# Side-chain swaps in a minibinder against an Emticicia DUF4258 protein

The target was a DUF4258 domain-containing protein from an unclassified Emticicia.

Target sequence: MKKPHKTMITVEEQIDQLTEGDEIIVTSKPIPVYQTQPLPEQGRFLQHRFTESDKHPLWIEIIQPRGNRKITMTFPIANIQAITIIE

Starting minibinder sequence: MITLDVEIEDDDENDSDDYLWFLITIKFPDGKEIKGQLIYDPKENTLSSRELDGDDDFYYFVIRIIDRINEAVDILLAGEDEVDFRVVLN

Predicted complex (target, then binder):
Amino acid sequence: MKKPHKTMITVEEQIDQLTEGDEIIVTSKPIPVYQTQPLPEQGRFLQHRFTESDKHPLWIEIIQPRGNRKITMTFPIANIQAITIIE
Amino acid sequence: MITLDVEIEDDDENDSDDYLWFLITIKFPDGKEIKGQLIYDPKENTLSSRELDGDDDFYYFVIRIIDRINEAVDILLAGEDEVDFRVVLN
């Protein structure tokens, strides 16, 4: 087990701290069976999403301009490799 | 290589005049299919995920093909009945 750094926070801790309006990049994990690459997507954080039975969020949503429209994108938290907050 | 099928959901009983529903089918080479829905608001020109009552696997894939979905939506809004694309997952 590696010694934890006192200033490091986990991806899950970063996600928990997001508030509506934060400009972020969500990087999704590759899907190994299909040999995909990590996928970064940038947008404005909208909300955490929960099932009724869970007290932890399972998804997050962002909104981004894409082509000729705006698209709300949903990310399973288990599929998130990294979060980058843009100031 | 997957096949992306997009169509406007044909719901003649409970149509929402304010929204259009797109049925998304992702077909894999092994015959597996994953389905999900996106909601289009023509007043805001916004495409959104439906409430999370669908197949969780859908959201792992839709983020990677959203540009092709968006292209398919344009084609369907122009009057086509159904769009079927072959897509490479990257």

All structures and changes in binding were computational predictions, and none was checked by experiment.

## Trial 1: Leu47Pro

With proline in place of the binder's Leu47, the design ranked far worse than its parent, the starting sequence. Leu47, in strand 4, had formed backbone hydrogen bonds with target Lys70 and Thr72 and rested against Ile71. The variant could not be placed reliably on the target. Proline lacks an amide hydrogen, so it probably disrupted this strand pairing.

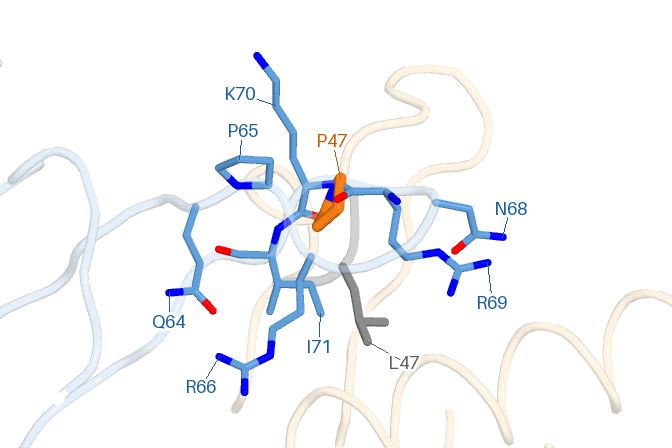
Proline (orange) in place of Leu47 (gray), overlaid on the parent's pose beside target Arg69, Lys70 and Ile71 (blue). Each close-up shows one of several predicted models, with close polar atoms joined by dashes; only those that persist from model to model count as bonds in the text.

## Trial 2: Tyr40Leu

Leucine in place of Tyr40 increased predicted affinity. Both side chains, in strand 3, only grazed target Arg69, so the contacts did not explain the gain. This variant became the parent.

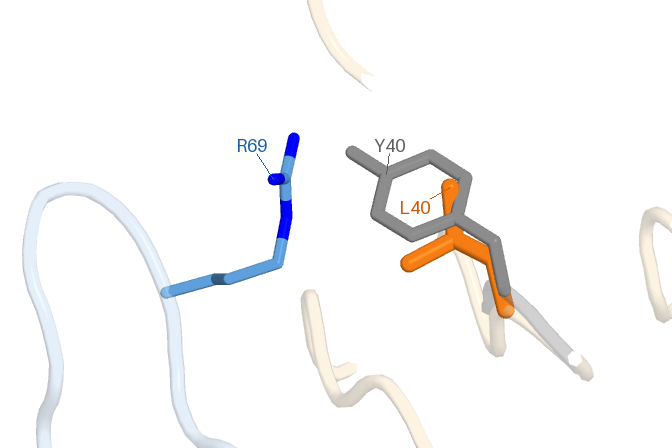
Leucine in place of Tyr40, with target Arg69.

## Trial 3: Tyr60Val, Phe61Glu, Val73Ile

Valine in place of Tyr60, glutamate in place of Phe61 and isoleucine in place of Val73, all in helix 1, together ranked worse. Position 60 exchanged target Pro76 for Ile31, while position 73 remained peripheral. Glu61 lost the ring's packing against target Ile31 and Tyr34, suggesting that a charge suited this hydrophobic patch poorly.

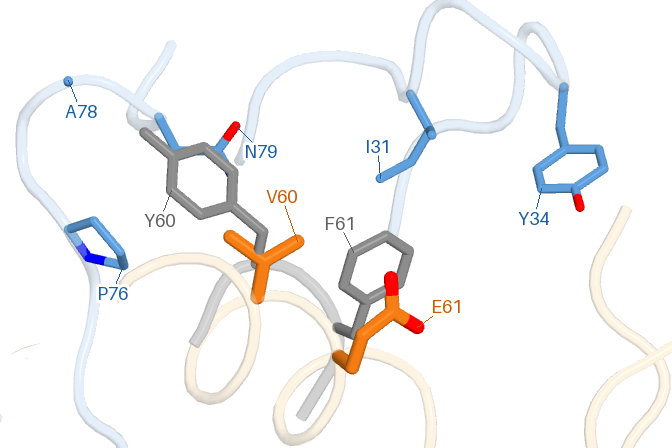
Valine and glutamate in place of Tyr60 and Phe61, with target Ile31, Tyr34, Pro76 and Asn79.

## Trial 4: Glu44Leu, Ser49Arg, Arg64Tyr

The modelled interface deteriorated sharply with leucine in place of Glu44, arginine in place of Ser49 and tyrosine in place of Arg64. Arg64 had donated hydrogen bonds to the target backbone at Lys29 and Gln37, whereas tyrosine lay against Ile31. Leu44 made no lasting contact, and Arg49 reached target Thr74. Losing Arg64 may have mattered, but that swap was not isolated.

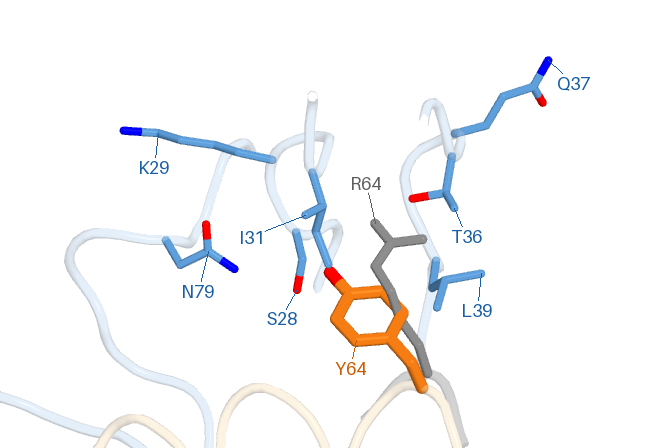
Tyrosine in place of Arg64, with target Lys29, Ile31 and Gln37.

## Trial 5: Tyr59Arg, Phe61Met, Ile66Leu

A variant with arginine in place of Tyr59, methionine in place of Phe61 and leucine in place of Ile66 was expected to be a much weaker binder. Position 59 lost target Trp59 and Pro76, and Met61 merely brushed target Ile31. Leu66 added target Met73, apparently too little to offset the lost aromatic packing.

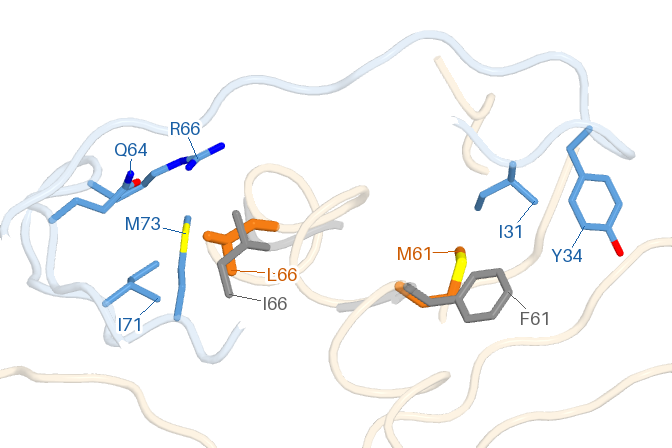
Leucine and methionine in place of Ile66 and Phe61, with target Ile31, Tyr34, Ile71 and Met73.

## Trial 6: Leu47Ala, Val73Ser, Leu77Arg

Alanine in place of Leu47, serine in place of Val73 and arginine in place of Leu77 greatly decreased predicted affinity. Ala47 kept the strand pairing, and positions 73 and 77 had only skirted target Arg69. Binder Tyr60, however, lost target Pro76 and Asn79. The smaller side chains may have loosened the binder's own packing.

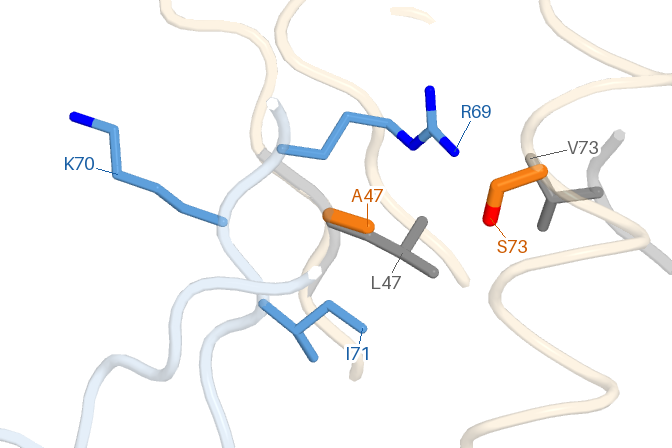
Alanine and serine in place of Leu47 and Val73, with target Arg69, Lys70 and Ile71.

## Trial 7: Leu47Gln

Glutamine in place of Leu47 ranked about level with the parent and was not retained. It preserved the backbone bonds to target Lys70 and Thr72 and leaned on Ile71. A long polar side chain thus seemed acceptable while the strands stayed paired.

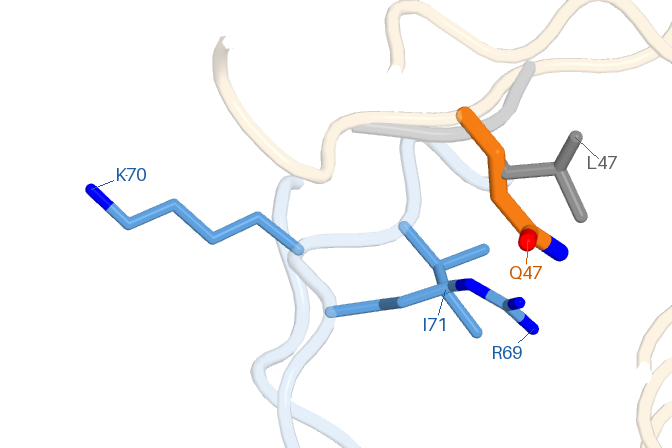
Glutamine in place of Leu47, with target Arg69, Lys70 and Ile71.

## Trial 8: Tyr60Phe, Arg64Gln, Leu77Lys

Combining phenylalanine in place of Tyr60, glutamine in place of Arg64 and lysine in place of Leu77 was inferior by the score. The ring at position 60 moved from target Pro76 and Asn79 toward Ile31 and Thr36. Gln64 still touched target Leu39 but lacked arginine's bonds to the target backbone, and Lys77 brought a positive charge near target Arg69. Any of these could have contributed.

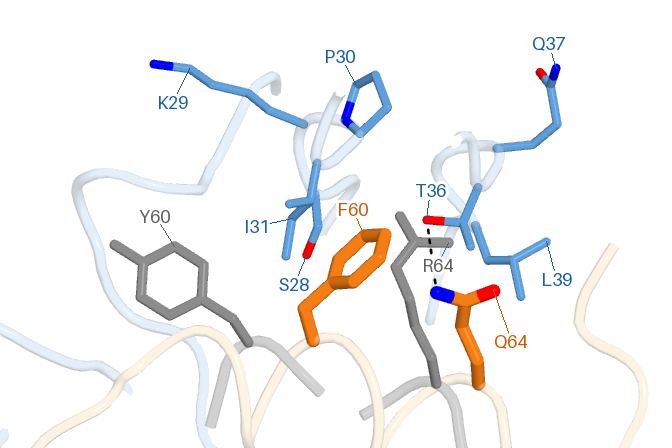
Glutamine and phenylalanine in place of Arg64 and Tyr60, with target Ile31, Thr36 and Leu39.

## Trial 9: Phe61Pro

Predicted affinity decreased with proline in place of Phe61. Proline kept contact with target Tyr34 but lost Ile31, and binder Arg64 lost its bonds to the target backbone. Besides removing the aromatic ring, the swap may have distorted helix 1.

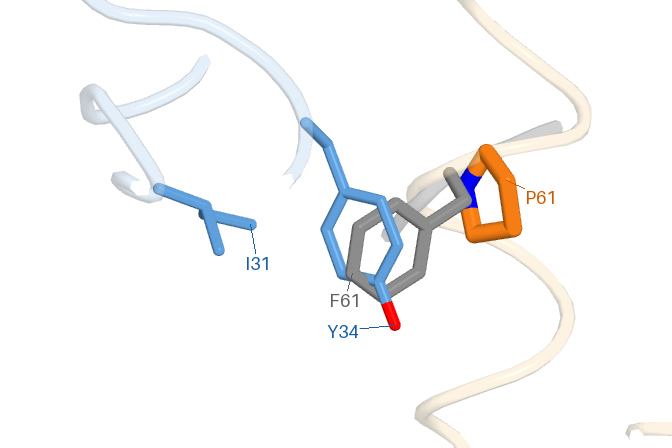
Proline in place of Phe61, with target Ile31 and Tyr34.

## Trial 10: Asn70Glu

Glutamate in place of Asn70 left predicted affinity essentially unchanged, and the parent stood. Hydrogen bonds to target Arg69 and the backbone of Arg66 gave way to salt bridges with both arginines. The cost of stripping water from the charges may have cancelled their attraction.

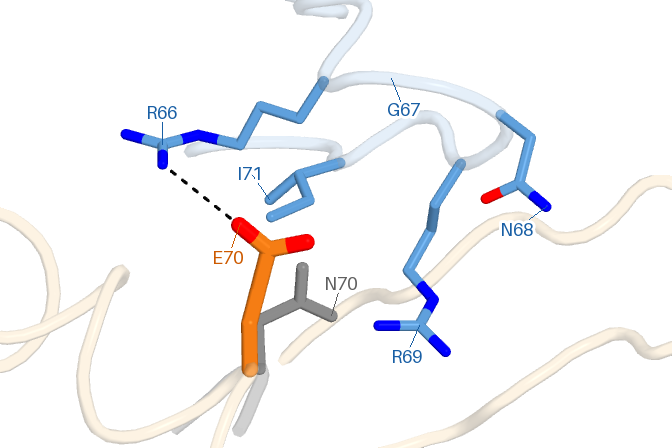
Glutamate in place of Asn70, with target Arg66, Arg69 and Ile71.

## Trial 11: Tyr60Met, Leu77Arg, Leu89Ile

Methionine in place of Tyr60, arginine in place of Leu77 and isoleucine in place of Leu89 ranked much like the parent and were not kept. Met60 touched target Ile31 and Asn79, and binder Ile2 took over target Tyr34 from position 89. Arg77 sat near target Arg69, a like-charge pairing apparently tolerated in this combination.

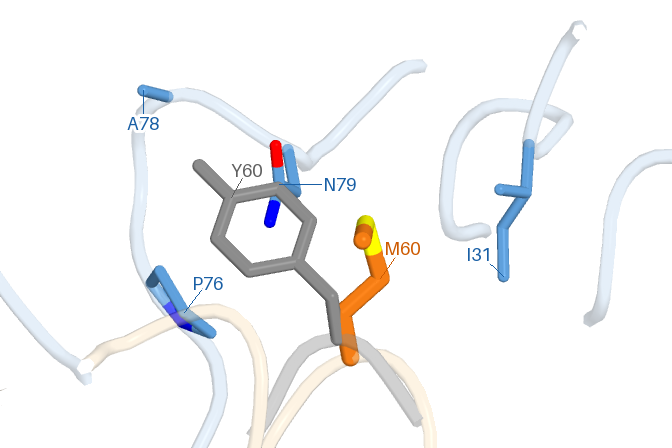
Methionine in place of Tyr60, with target Ile31, Pro76 and Asn79.

## Trial 12: Trp21Tyr, Phe28Leu, Ile63Asn

With tyrosine in place of Trp21, leucine in place of Phe28 and asparagine in place of Ile63, the modelled interface improved, and this variant became the parent. Position 21 stayed off the interface. Leu28 remained against target Tyr34, now joined by binder Pro29 and Asp30. Asn63 gave up target Leu39 and Phe75, kept Met73 and hydrogen-bonded to the backbone of Thr74. Satisfying that strand's backbone or enclosing Tyr34 could have helped, but the swaps were not tested separately.

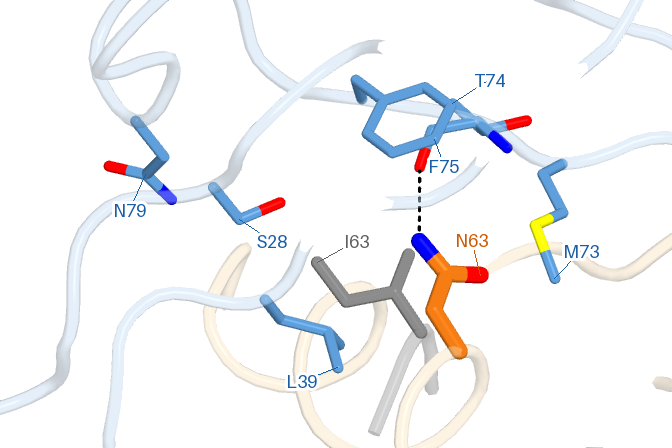
Asparagine in place of Ile63, with target Leu39, Met73, Thr74 and Phe75.

## Trial 13: Asp17Glu, Asn70Ser, Leu77Met

Glutamate in place of Asp17, serine in place of Asn70 and methionine in place of Leu77 roughly matched the new parent without replacing it. Neither Glu17 nor Met77 engaged the target consistently. Ser70 still hydrogen-bonded to target Arg69, so a small polar residue seemed sufficient.

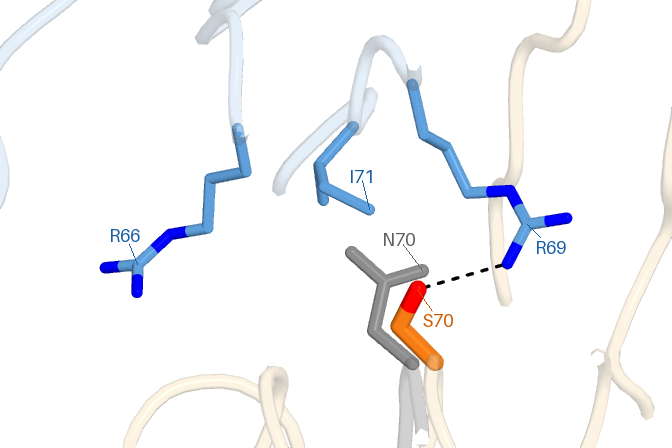
Serine in place of Asn70, with target Arg66, Arg69 and Ile71.

## Trial 14: Asp57Asn, Tyr60Gln, Phe61Met

The ranking held about steady with asparagine in place of Asp57, glutamine in place of Tyr60 and methionine in place of Phe61, so the parent remained. Asn57 left target Ile31, Gln60 touched only target Ile31 and Asn79, and Met61 retained target Tyr34. Binder Arg64 regained its bond to the backbone of target Lys29, perhaps compensating for the reduced packing.

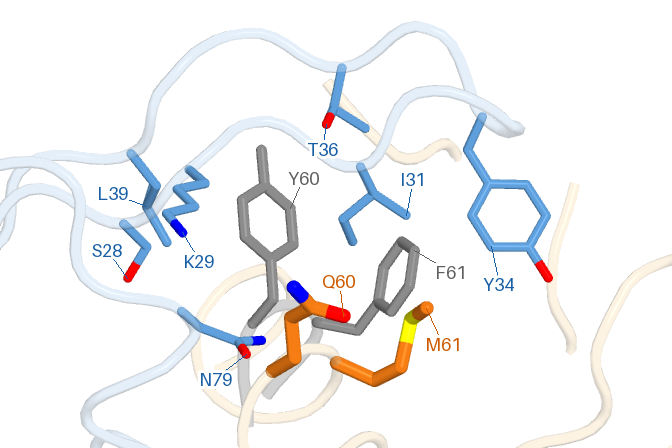
Glutamine and methionine in place of Tyr60 and Phe61, with target Ile31, Tyr34 and Asn79.

## Trial 15: Asp30Tyr, Thr46Gln, Asp67Leu

Tyrosine in place of Asp30, glutamine in place of Thr46 and leucine in place of Asp67 were comparable to the parent by the score and were not adopted. Packing alone replaced Asp30's hydrogen bond to target Tyr34 and Asp67's salt bridge to target Arg66. Gln46 added a hydrogen bond to target Thr72, possibly balancing those losses.

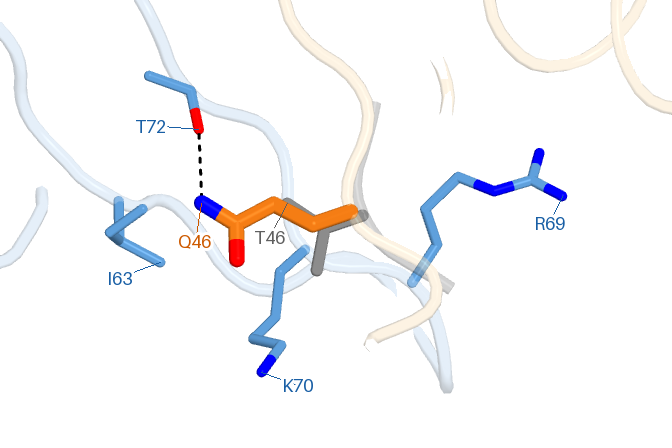
Glutamine in place of Thr46, with target Lys70 and Thr72.

## Trial 16: Leu28Tyr, Glu44Asn, Asp57Ser

With tyrosine in place of Leu28, asparagine in place of Glu44 and serine in place of Asp57, predicted affinity was similar, and the parent was kept. Tyr28 still met target Tyr34. Glu44's salt bridge to target Lys70 disappeared and Ser57 scarcely reached target Ile31, suggesting that both contacts were dispensable.

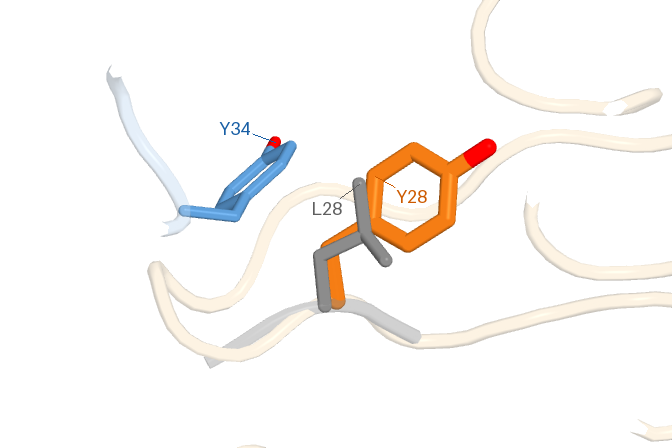
Tyrosine in place of Leu28, with target Tyr34.

## Trial 17: Asp30Ala, Leu40Lys, Tyr59Ser

Alanine in place of Asp30, lysine in place of Leu40 and serine in place of Tyr59 were expected to give a weaker binder. Ala30 lost target Tyr34, Lys40 stayed at the fringe of target Arg69, and Ser59 kept target Pro76 but lost Thr74. Reduced coverage by the shortened side chains was a plausible cause.

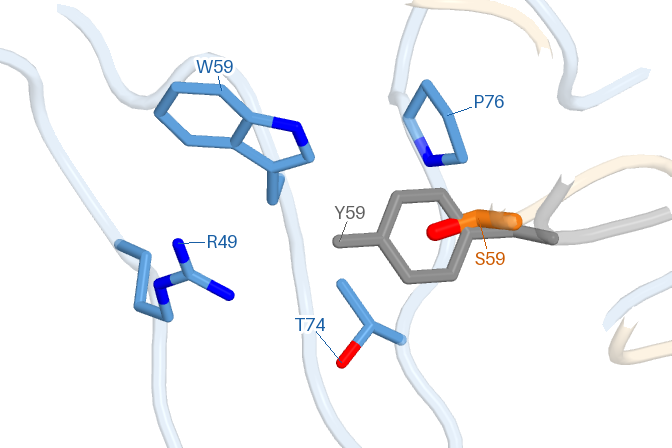
Serine in place of Tyr59, with target Trp59, Thr74 and Pro76.

## Trial 18: Ser48Asp, Phe61Glu, Arg64Gln

Aspartate in place of Ser48, glutamate in place of Phe61 and glutamine in place of Arg64 ranked far worse. Asp48 approached the target's own Glu61, probably causing repulsion. Binder position 61 lost nearly all its packing with target Ile31, Tyr34 and Thr36, while Gln64 no longer held target Leu39. The separate effects could not be resolved.

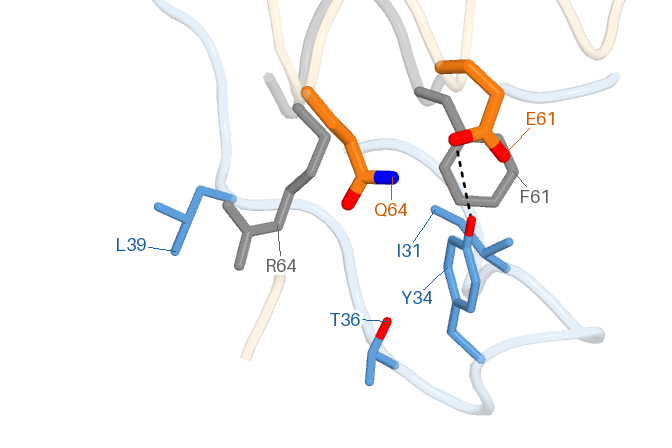
Glutamate and glutamine in place of Phe61 and Arg64, with target Ile31, Tyr34, Thr36 and Leu39.

## The final design and what the predictions favored

The best design came from trial 12. It carried Tyr21, Leu28, Leu40 and Asn63, ranked better than the start and had a confidently predicted interface.

Final sequence: MITLDVEIEDDDENDSDDYLYFLITIKLPDGKEIKGQLILDPKENTLSSRELDGDDDFYYFVNRIIDRINEAVDILLAGEDEVDFRVVLN

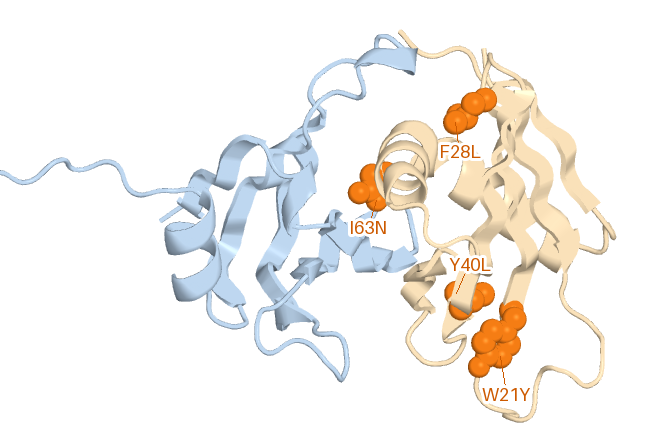
The final complex, with the target pale blue, the binder pale orange and side chains differing from the start as orange spheres.

The predictions favored a binder strand paired through position 47 with target Lys70 and Thr72, with leucine or glutamine serving about equally. On helix 1, they favored Tyr59 against target Thr74 and Pro76, Phe61 against target Ile31 and Tyr34, and Arg64 beside target Leu39. Every replacement of Tyr59 or Arg64 ranked worse, though always alongside other swaps, while methionine at position 61 was tolerated in one combination.

The favored design also placed Asn63 at the backbone of target Thr74 and binder residues 28 to 30 around target Tyr34. Polar or acidic side chains faced target Arg66 and Arg69, with binder position 70 accepting asparagine, glutamate or serine.

The predictions disfavored proline at binder positions 47 and 61. Less directly, combined swaps argued against glutamate at position 61, small residues at both 47 and 73, and an acid at position 48 beside the target's Glu61.